The surface this antibody Fv covers, on a phosphopantetheine-binding protein from Ruegeria, runs from an acidic stretch of loops and short helix, under the heavy chain (HC), to a more hydrophobic helical patch edged by an arginine, under the light chain (LC). All structures and binding outcomes here come from computation rather than measurement.

Target: MEKRPTLETIRKDVLSFLDDVPDDHENLLDYGLNSIEFMTLVARWEAKGIRADFNSLARNPTMGAILSVLGDQLAAAGDLIDG

Starting design: VH: EVQLQESGPSLVKPSQTLSLTCSVTGDSFRRKLWSWIRKFPGNKLEYMGYIKRRTPILYHPSLKSRISITRDTSKNQYYLQLNSVTTEDTATYYCASQSLSVWGAGTTVTVSS VL: DIVLTQSPATLSVTPGDSVSLSCRASQSVFMMLHWYQQKSHESPRLLIKYADQLESGIPSRFSGSGSGTDFTLSINSVETEDFGMYFCQQSLLLPYTFGGGTKLEIK

Computed backbone of the complex, before any changes:
């Protein structure tokens, strides 16, 4: 049985690569999320049915932007576990 | 506002160890990551590396055997140690935020007999 | 390592001219390409991030374009304070790499 991601699991996925917890508007690169790690996260989310565009997300690498973009997709999918 | 200041010797002899300090002010309670970069004569920039506690330390592959980057979080300082220097290590050394959006003033190190 | 090739190496212009500086990557870096200015006796200054996003505090005469392997920094109506070195930098793969630079100098 494959669990669908929630906004909370997406947040935890991002935080698993970081040494500290940034504010939602802060640049994740300054806290240690490099581009390869970000690609890994995008691939993980796509395997769970999220259409995550790496180019779009990487241009504004903040927690707030990721959660906003993916939140819209999770709501559109209709059968989501709310996080 | 965040400020970065490099400090250390301006002259080092070949075969010695170069040791530099980056002092960070204005953001000392945040555990952001800071990098070392150097600029050679002739305007060539080289990313040297940074330290990340939860993941492997990442250095430029050509420096891997000679470089050590460490930190003292109680002093909000980052340290660069480069062993067995040669005249080819003569450069201006900078510390910068990991996104490379904030840079220190730089410190020029000459390696000469 | 990803090699960034900047051209031309030197660009001699008169204040008021508009110019374009080229940066080519040895493989696609998507839009993970950034531009820096370095004047004499100063540290590098971020101008453009992610190919085309103007950094806060940078004059609007600077702009960037491109994606993948071909990138351009444009300066509309060069001012005397713009002379100096310009570098591109990729942030896709560690180690981050820089181009060899373009020197913008007065004609």
């Amino acid at each position: 049985m494959e669990k669908r991601p929630t906004l909370e699991t997406i947040r935890k996925d991002v935080l698993s690569f970081l040494d500290d917890v940034p504010d939602d508007h802060e640049n994740l690169l300054d806290y240690g999320l490099n581009s390869i790690e970000f690609m890994t996260l995008v691939a993980r989310w796509e395997a769970k049915g999220i259409r995550a565009d790496f180019n779009s997300l990487a241009r504004n690498p903040t927690m707030g932007a990721i959660l906003s973009v993916l939140g819209d997709q999770l709501a559109a999918a209709g059968d989501l576990i709310d996080g | 506002e965040v400020q970065l200041q490099e400090s250390g010797p301006s002259l080092v002899k070949p075969s010695q160890t170069l040791s530099l300090t980056c002092s960070v002010t204005g953001d000392s309670f945040r555990r952001k990551l800071w990098s070392w970069i150097r600029k050679f004569p002739g305007n060539k920039l080289e990313y040297m590396g940074y330290i990340k506690r939860r993941t492997p330390i990442l250095y430029h592959p050509s420096l891997k055997s000679r470089i050590s980057i460490t930190r003292d979080t109680s002093k909000n300082q980052y340290y660069l140690q480069l062993n067995s220097v040669t005249t080819e290590d003569t450069a201006t050394y900078y510390c910068a935020s990991q996104s490379l959006s904030v840079w220190g003033a730089g410190t020029t190190v000459t390696v000469s007999s | 390592d990803i090699v960034l090739t900047q051209s031309p190496a030197t660009l001699s212009v008169t204040p008021g001219d508009s110019v374009s500086l080229s940066c080519r990557a040895s493989q696609s870096v998507f839009m993970m390409l950034h531009w820096y200015q370095q004047k004499s006796h100063e540290s590098p200054r971020l101008l453009i991030k992610y190919a085309d996003q103007l950094e806060s505090g940078i004059p609007s005469r600077f702009s960037g374009s491109g994606s993948g392997t071909d990138f351009t920094l444009s300066i509309n109506s060069v001012e005397t304070e713009d002379f100096g070195m310009y570098f591109c930098q990729q942030s896709l793969l560690l180690p981050y790499t820089f181009g060899g630079g373009t020197k913008l100098e007065i004609k």

Numbering is sequential along each chain, not by an antibody scheme. Binder residues are marked HC or LC, and unmarked residues belong to the target. Each variant is made from, and compared with, the baseline, the best design so far.

The first variant combines LC Asp52 to Glu with LC Leu94 to His. LC Asp52 forms a salt bridge with Arg59, and LC Leu94 grazes Asn34. According to the prediction, this variant binds worse than the baseline. The longer acid keeps the bridge and the histidine finds no steady partner, while HC Arg30 loses its bridge to Asp23. Either mutation could be responsible.

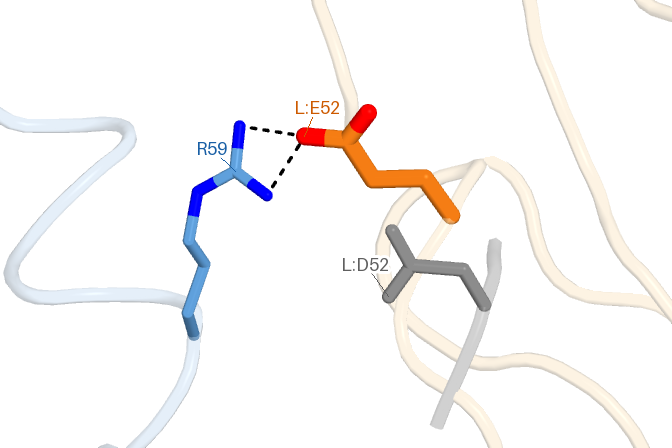
LC Asp52 to Glu beside Arg59, with the old side chain gray, the new one orange and target residues blue. In every panel, a dashed line is a polar contact in that particular model; the text counts only contacts that most of the models share.

HC Ser97 to Ile replaces a CDR-H3 residue that only brushes Asp30. The predicted interface is about as good as the baseline's, so the serine stays. The isoleucine packs against Asp30, and HC Arg31 takes over the Asp23 bridge from HC Arg30 while also reaching Glu26 and Tyr31, all without net benefit.

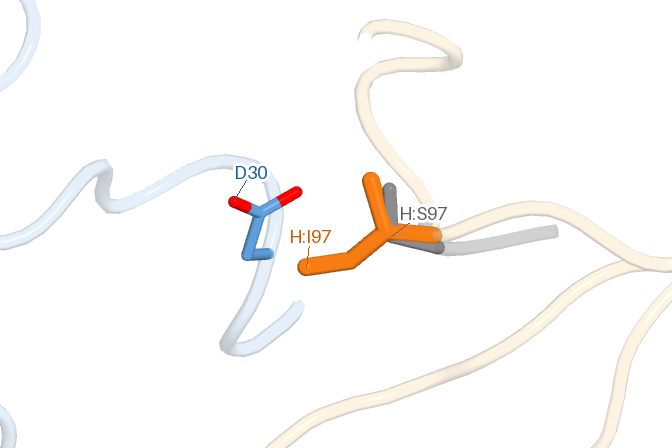
HC Ser97 to Ile beside Asp30.

LC Phe30 to Gly and LC Asp52 to Pro replace a ring resting on Met39 and the acid paired with Arg59. The pair appears severely detrimental to predicted binding. The model cannot place the antibody with confidence. Losing a hydrophobic contact and a charge pair probably matters, though glycine and proline may also distort their loops.

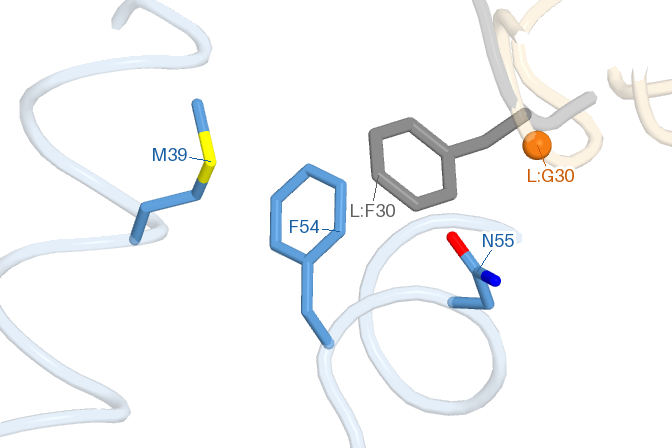
LC Phe30 to Gly with Met39, Phe54 and Asn55.

Next come HC Leu33 to Tyr and LC Leu92 to Val. HC Leu33 lies against Tyr31 and Gly32 and shares a main-chain hydrogen bond with Asp30, while LC Leu92 contacts Met39. As modeled, the pair impairs binding. The tyrosine keeps those contacts and adds a hydrogen bond to Asp19. The valine bonds to Ser35 through its backbone but no longer reaches Met39, a plausible cost of the shorter side chain.

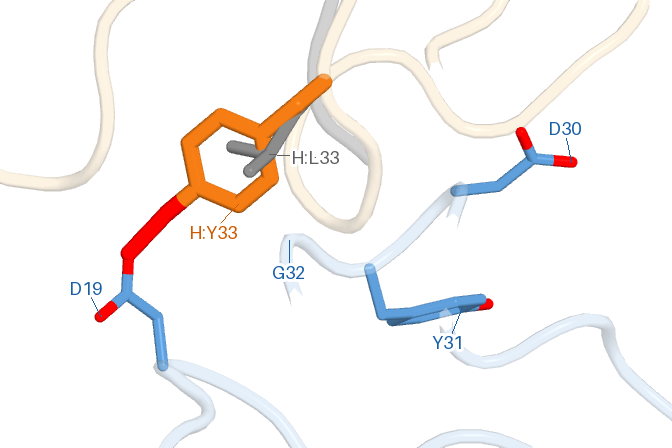
HC Leu33 to Tyr with Asp19, Asp30, Tyr31 and Gly32.

HC Ser99 to Ala is evaluated with LC Leu92 to Ile. The serine hydrogen-bonds to Asp30 through both backbone and hydroxyl, and the leucine sits on Met39. The combination hurts predicted binding. The isoleucine packs broadly, on Ser35, Met39 and Phe54, but the alanine retains only the backbone bond, which suggests that the missing hydroxyl is the cost.

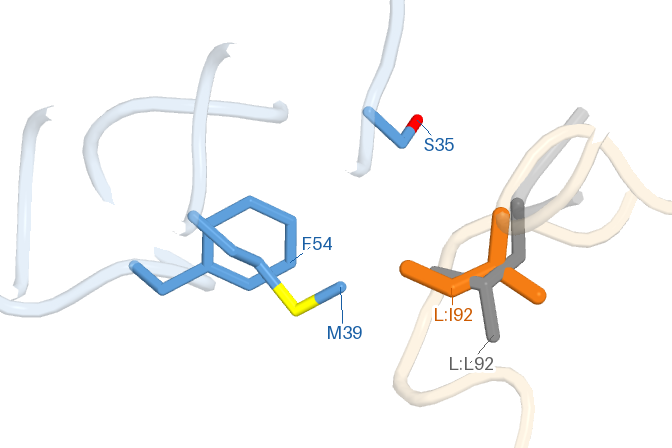
LC Leu92 to Ile with Ser35, Met39 and Phe54.

HC Arg54 to Ser changes a CDR-H2 residue with no stable target contact, and LC Tyr50 to Arg changes a CDR-L2 ring lying on Ala58 and Arg59. The prediction has this variant binding better, and it becomes the baseline. The serine hydrogen-bonds to Asp19 through backbone and side chain. The arginine bonds to the backbone of Ala58 and Arg59 and packs on Arg59 and Pro61. Either set of polar contacts could explain the gain.

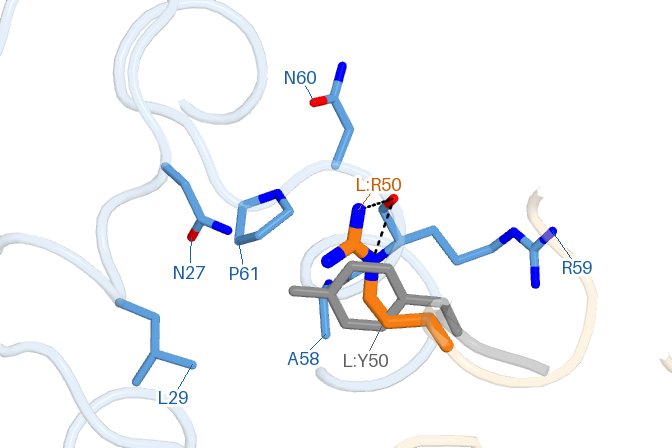
LC Tyr50 to Arg with Asn27, Leu29, Ala58, Arg59, Asn60 and Pro61.

HC Ser97 to Gly and HC Ser101 to Asp alter two residues at the fringe of Asp30. The modeled interface is likely worse than the baseline's. The glycine makes no lasting contact, the new aspartate sits close to Asp30, and HC Lys32 loses Glu26 and Tyr31. Repulsion between the carboxylates is a reasonable explanation, although the glycine may also loosen the loop.

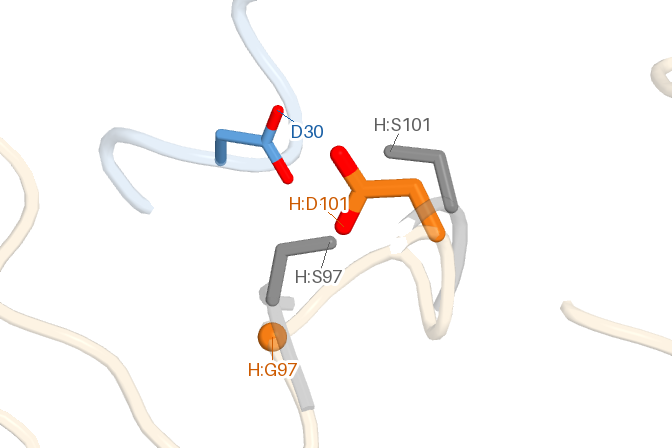
HC Ser101 to Asp and HC Ser97 to Gly around Asp30.

HC Gln98 to Leu is paired with LC Leu92 to Phe. The glutamine packs on Leu29 and Asp30, with a backbone bond to the latter, and LC Leu92 now only skims Ser35, Ile36 and Met39. The pair appears beneficial to predicted binding and is carried forward. HC Leu98 keeps the same contacts, while LC Phe92 packs on Ser35 and Met39 and bonds to Ser35 through its backbone. A greasier neighbor for Leu29 and fuller coverage of Met39 may both contribute.

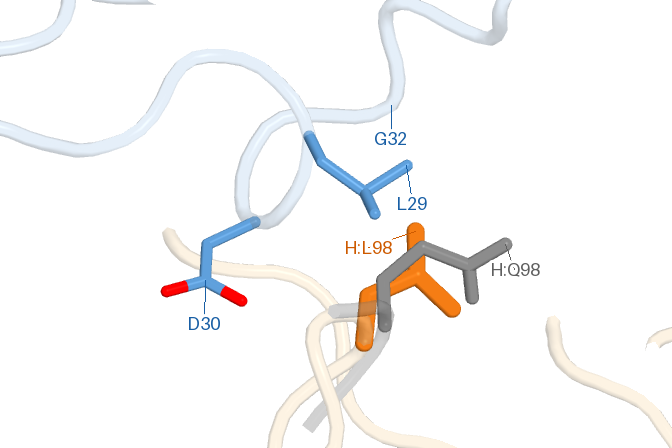
HC Gln98 to Leu with Leu29, Asp30 and Gly32.

LC Met31 to Ser comes with a reversion, LC Arg50 to Tyr. The methionine rests on Asn55 and Ala58, and the arginine engages Arg59 and Pro61. In the model, binding is essentially unaffected, and the baseline stands. The serine trades its former packing for a hydrogen bond and contact with Arg59. The tyrosine still covers Arg59 and Pro61 and bonds to Asn27, so this edge seems to accept more than one arrangement.

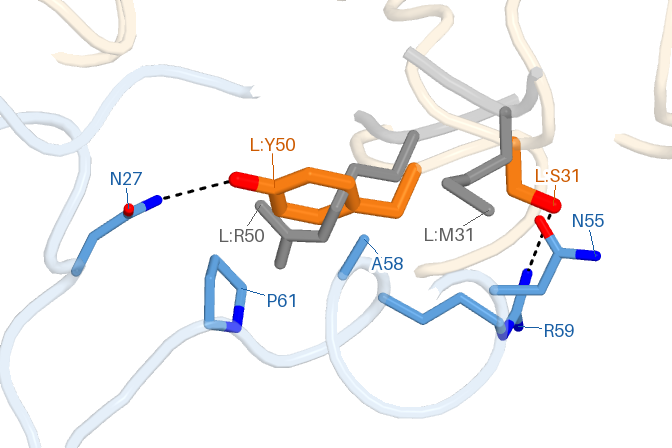
LC Arg50 to Tyr and LC Met31 to Ser with Asn27, Asn55, Ala58, Arg59 and Pro61.

HC Leu98 to His and HC Ser99 to Arg change neighbors that both pack on Leu29 and hydrogen-bond to Asp30. Together they hurt predicted binding badly, leaving no reliable docked structure. Arginine might seem a natural partner for Asp30, but it may not fit where a serine does, and histidine is a more polar neighbor for Leu29.

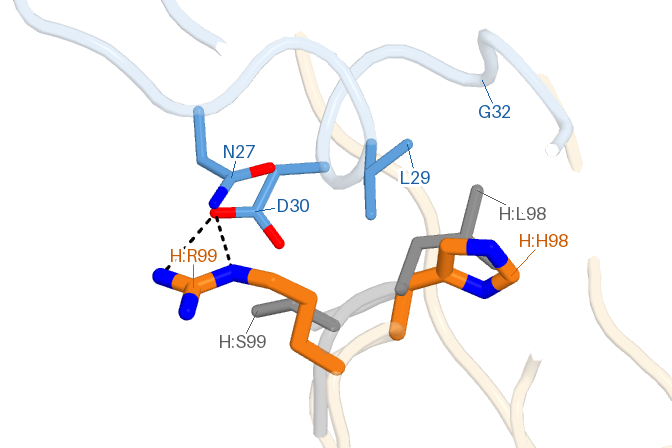
HC Ser99 to Arg and HC Leu98 to His with Asn27, Leu29, Asp30 and Gly32.

LC Met32 to Leu acts alone on a CDR-L1 residue in glancing contact with Ser35 and Ala58. This variant is predicted to bind better and becomes the baseline. The leucine packs on Phe54, and LC Met31 gains contact with Arg59. A compact, branched side chain probably fits against the target's ring better than flexible methionine does.

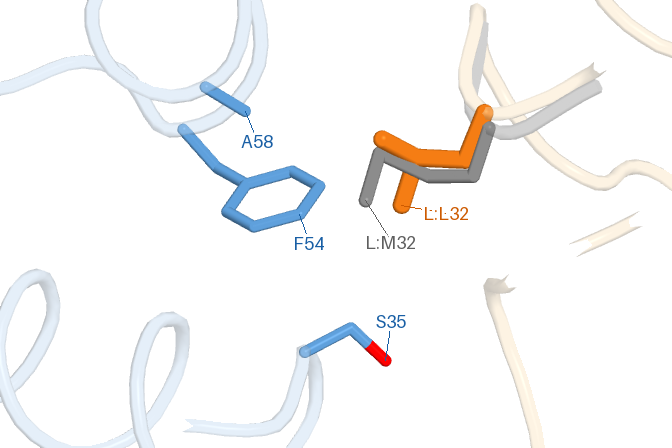
LC Met32 to Leu with Ser35, Phe54 and Ala58.

HC Leu98 to Met and LC Phe30 to Trp replace the residue on Leu29 and the ring that now spans Met39, Phe54 and Asn55. The computed interface is likely equal to the baseline's, and neither is kept. Both new residues reproduce the old contacts, suggesting some tolerance for similar hydrophobic side chains.

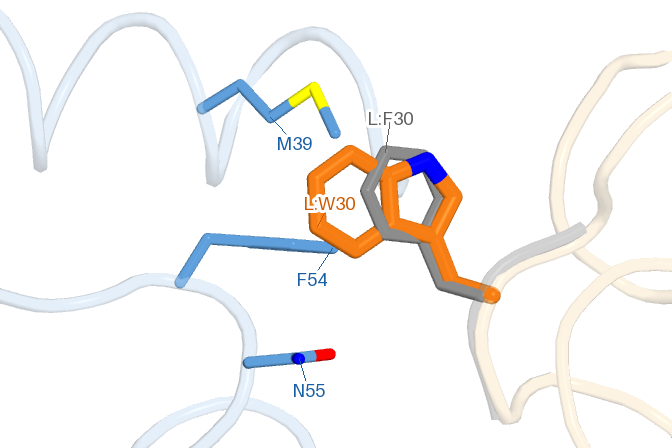
LC Phe30 to Trp with Met39, Phe54 and Asn55.

HC Arg31 to Ala is combined with LC Leu32 to Phe. The arginine packs on Asp20 and bonds to it through its backbone, while the leucine touches Phe54. The pair appears strongly detrimental to predicted binding. The alanine contacts Asp20 and Tyr31 without the hydrogen bond. The phenylalanine spreads over Ser35, Phe54 and Ala58, and LC Met31 loses Arg59. Removing positive charge from the acidic stretch, crowding the helical patch, or both could be responsible.

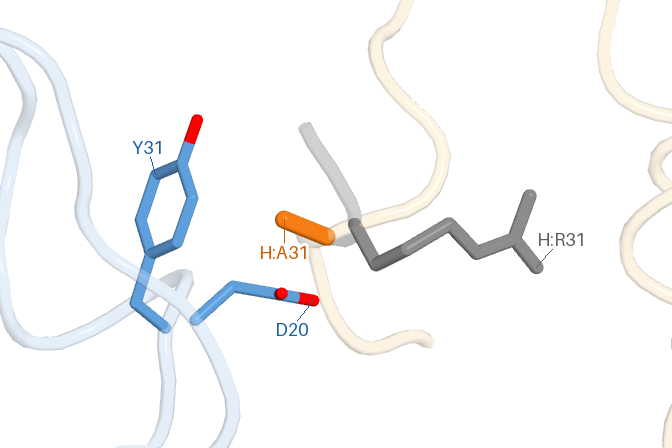
HC Arg31 to Ala with Asp20 and Tyr31.

HC Ser97 to Tyr and LC Tyr96 to Val change marginal contacts, the serine with Asp30 and the tyrosine with Leu29 and Asn34. As modeled, they impair binding greatly. The new tyrosine packs on Asp30, and the valine has no steady target contact. These contacts do not explain so large a drop; the mutations may disturb how the CDR3 loops support each other.

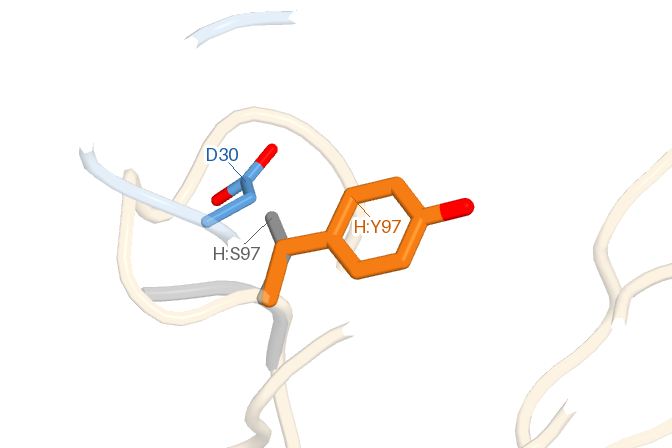
HC Ser97 to Tyr beside Asp30.

HC Lys32 to Arg replaces a residue that forms a salt bridge with Glu26 and leans on Tyr31. It neither helps nor hurts predicted binding, so the lysine stays. The arginine packs on Asp30 and Tyr31 without the bridge, and the added packing may offset that loss.

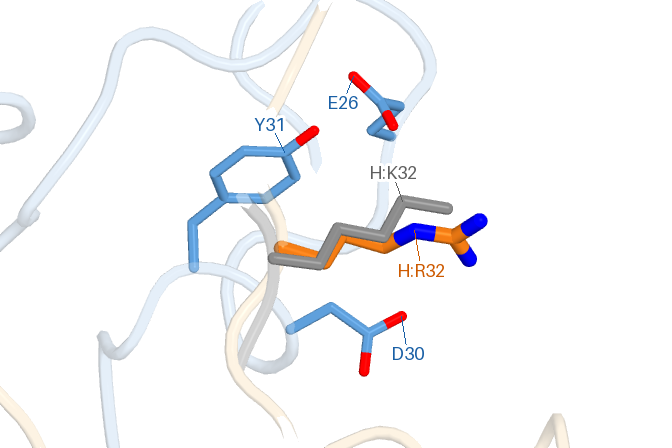
HC Lys32 to Arg with Glu26, Asp30 and Tyr31.

The best design overall carries HC Arg54 to Ser, HC Gln98 to Leu, LC Met32 to Leu, LC Tyr50 to Arg and LC Leu92 to Phe. It is predicted to bind far better than the start, with a confidently modeled interface.

Final design: VH: EVQLQESGPSLVKPSQTLSLTCSVTGDSFRRKLWSWIRKFPGNKLEYMGYIKRSTPILYHPSLKSRISITRDTSKNQYYLQLNSVTTEDTATYYCASLSLSVWGAGTTVTVSS VL: DIVLTQSPATLSVTPGDSVSLSCRASQSVFMLLHWYQQKSHESPRLLIKRADQLESGIPSRFSGSGSGTDFTLSINSVETEDFGMYFCQQSFLLPYTFGGGTKLEIK

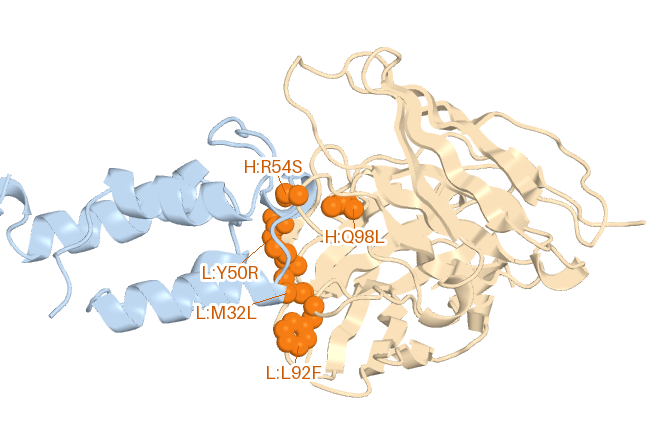
The final complex, target pale blue and binder pale orange, with side chains that differ from the start as orange spheres.

On the acidic side, the predictions favor basic residues: HC Arg30, HC Lys32, HC Lys52 and HC Arg53 pair with Asp23, Glu26, Glu37 and Asp19 respectively, and HC Arg31 lies on Asp20. Asp30 is held by the backbones of HC Leu33, HC Leu98 and HC Ser99, and seems to prefer a small hydroxyl at HC 99, with a hydrophobic residue at HC 98 covering Leu29.

On the helical patch, they favor aromatics at LC 30 and LC 92 over Met39, leucine at LC 32 against Phe54, and LC Leu93 on Ile36. Arg59 is met by aspartate at LC 52 and by arginine at LC 50, or tyrosine when LC 31 is serine.

The changes to avoid, each seen only alongside another mutation, include an acid beside Asp30, arginine or alanine at HC 99, glycine at LC 30, proline at LC 52, alanine at HC 31, valine at LC 92 or LC 96, and large rings at LC 32 or HC 97. Added contacts alone do not ensure better predicted binding.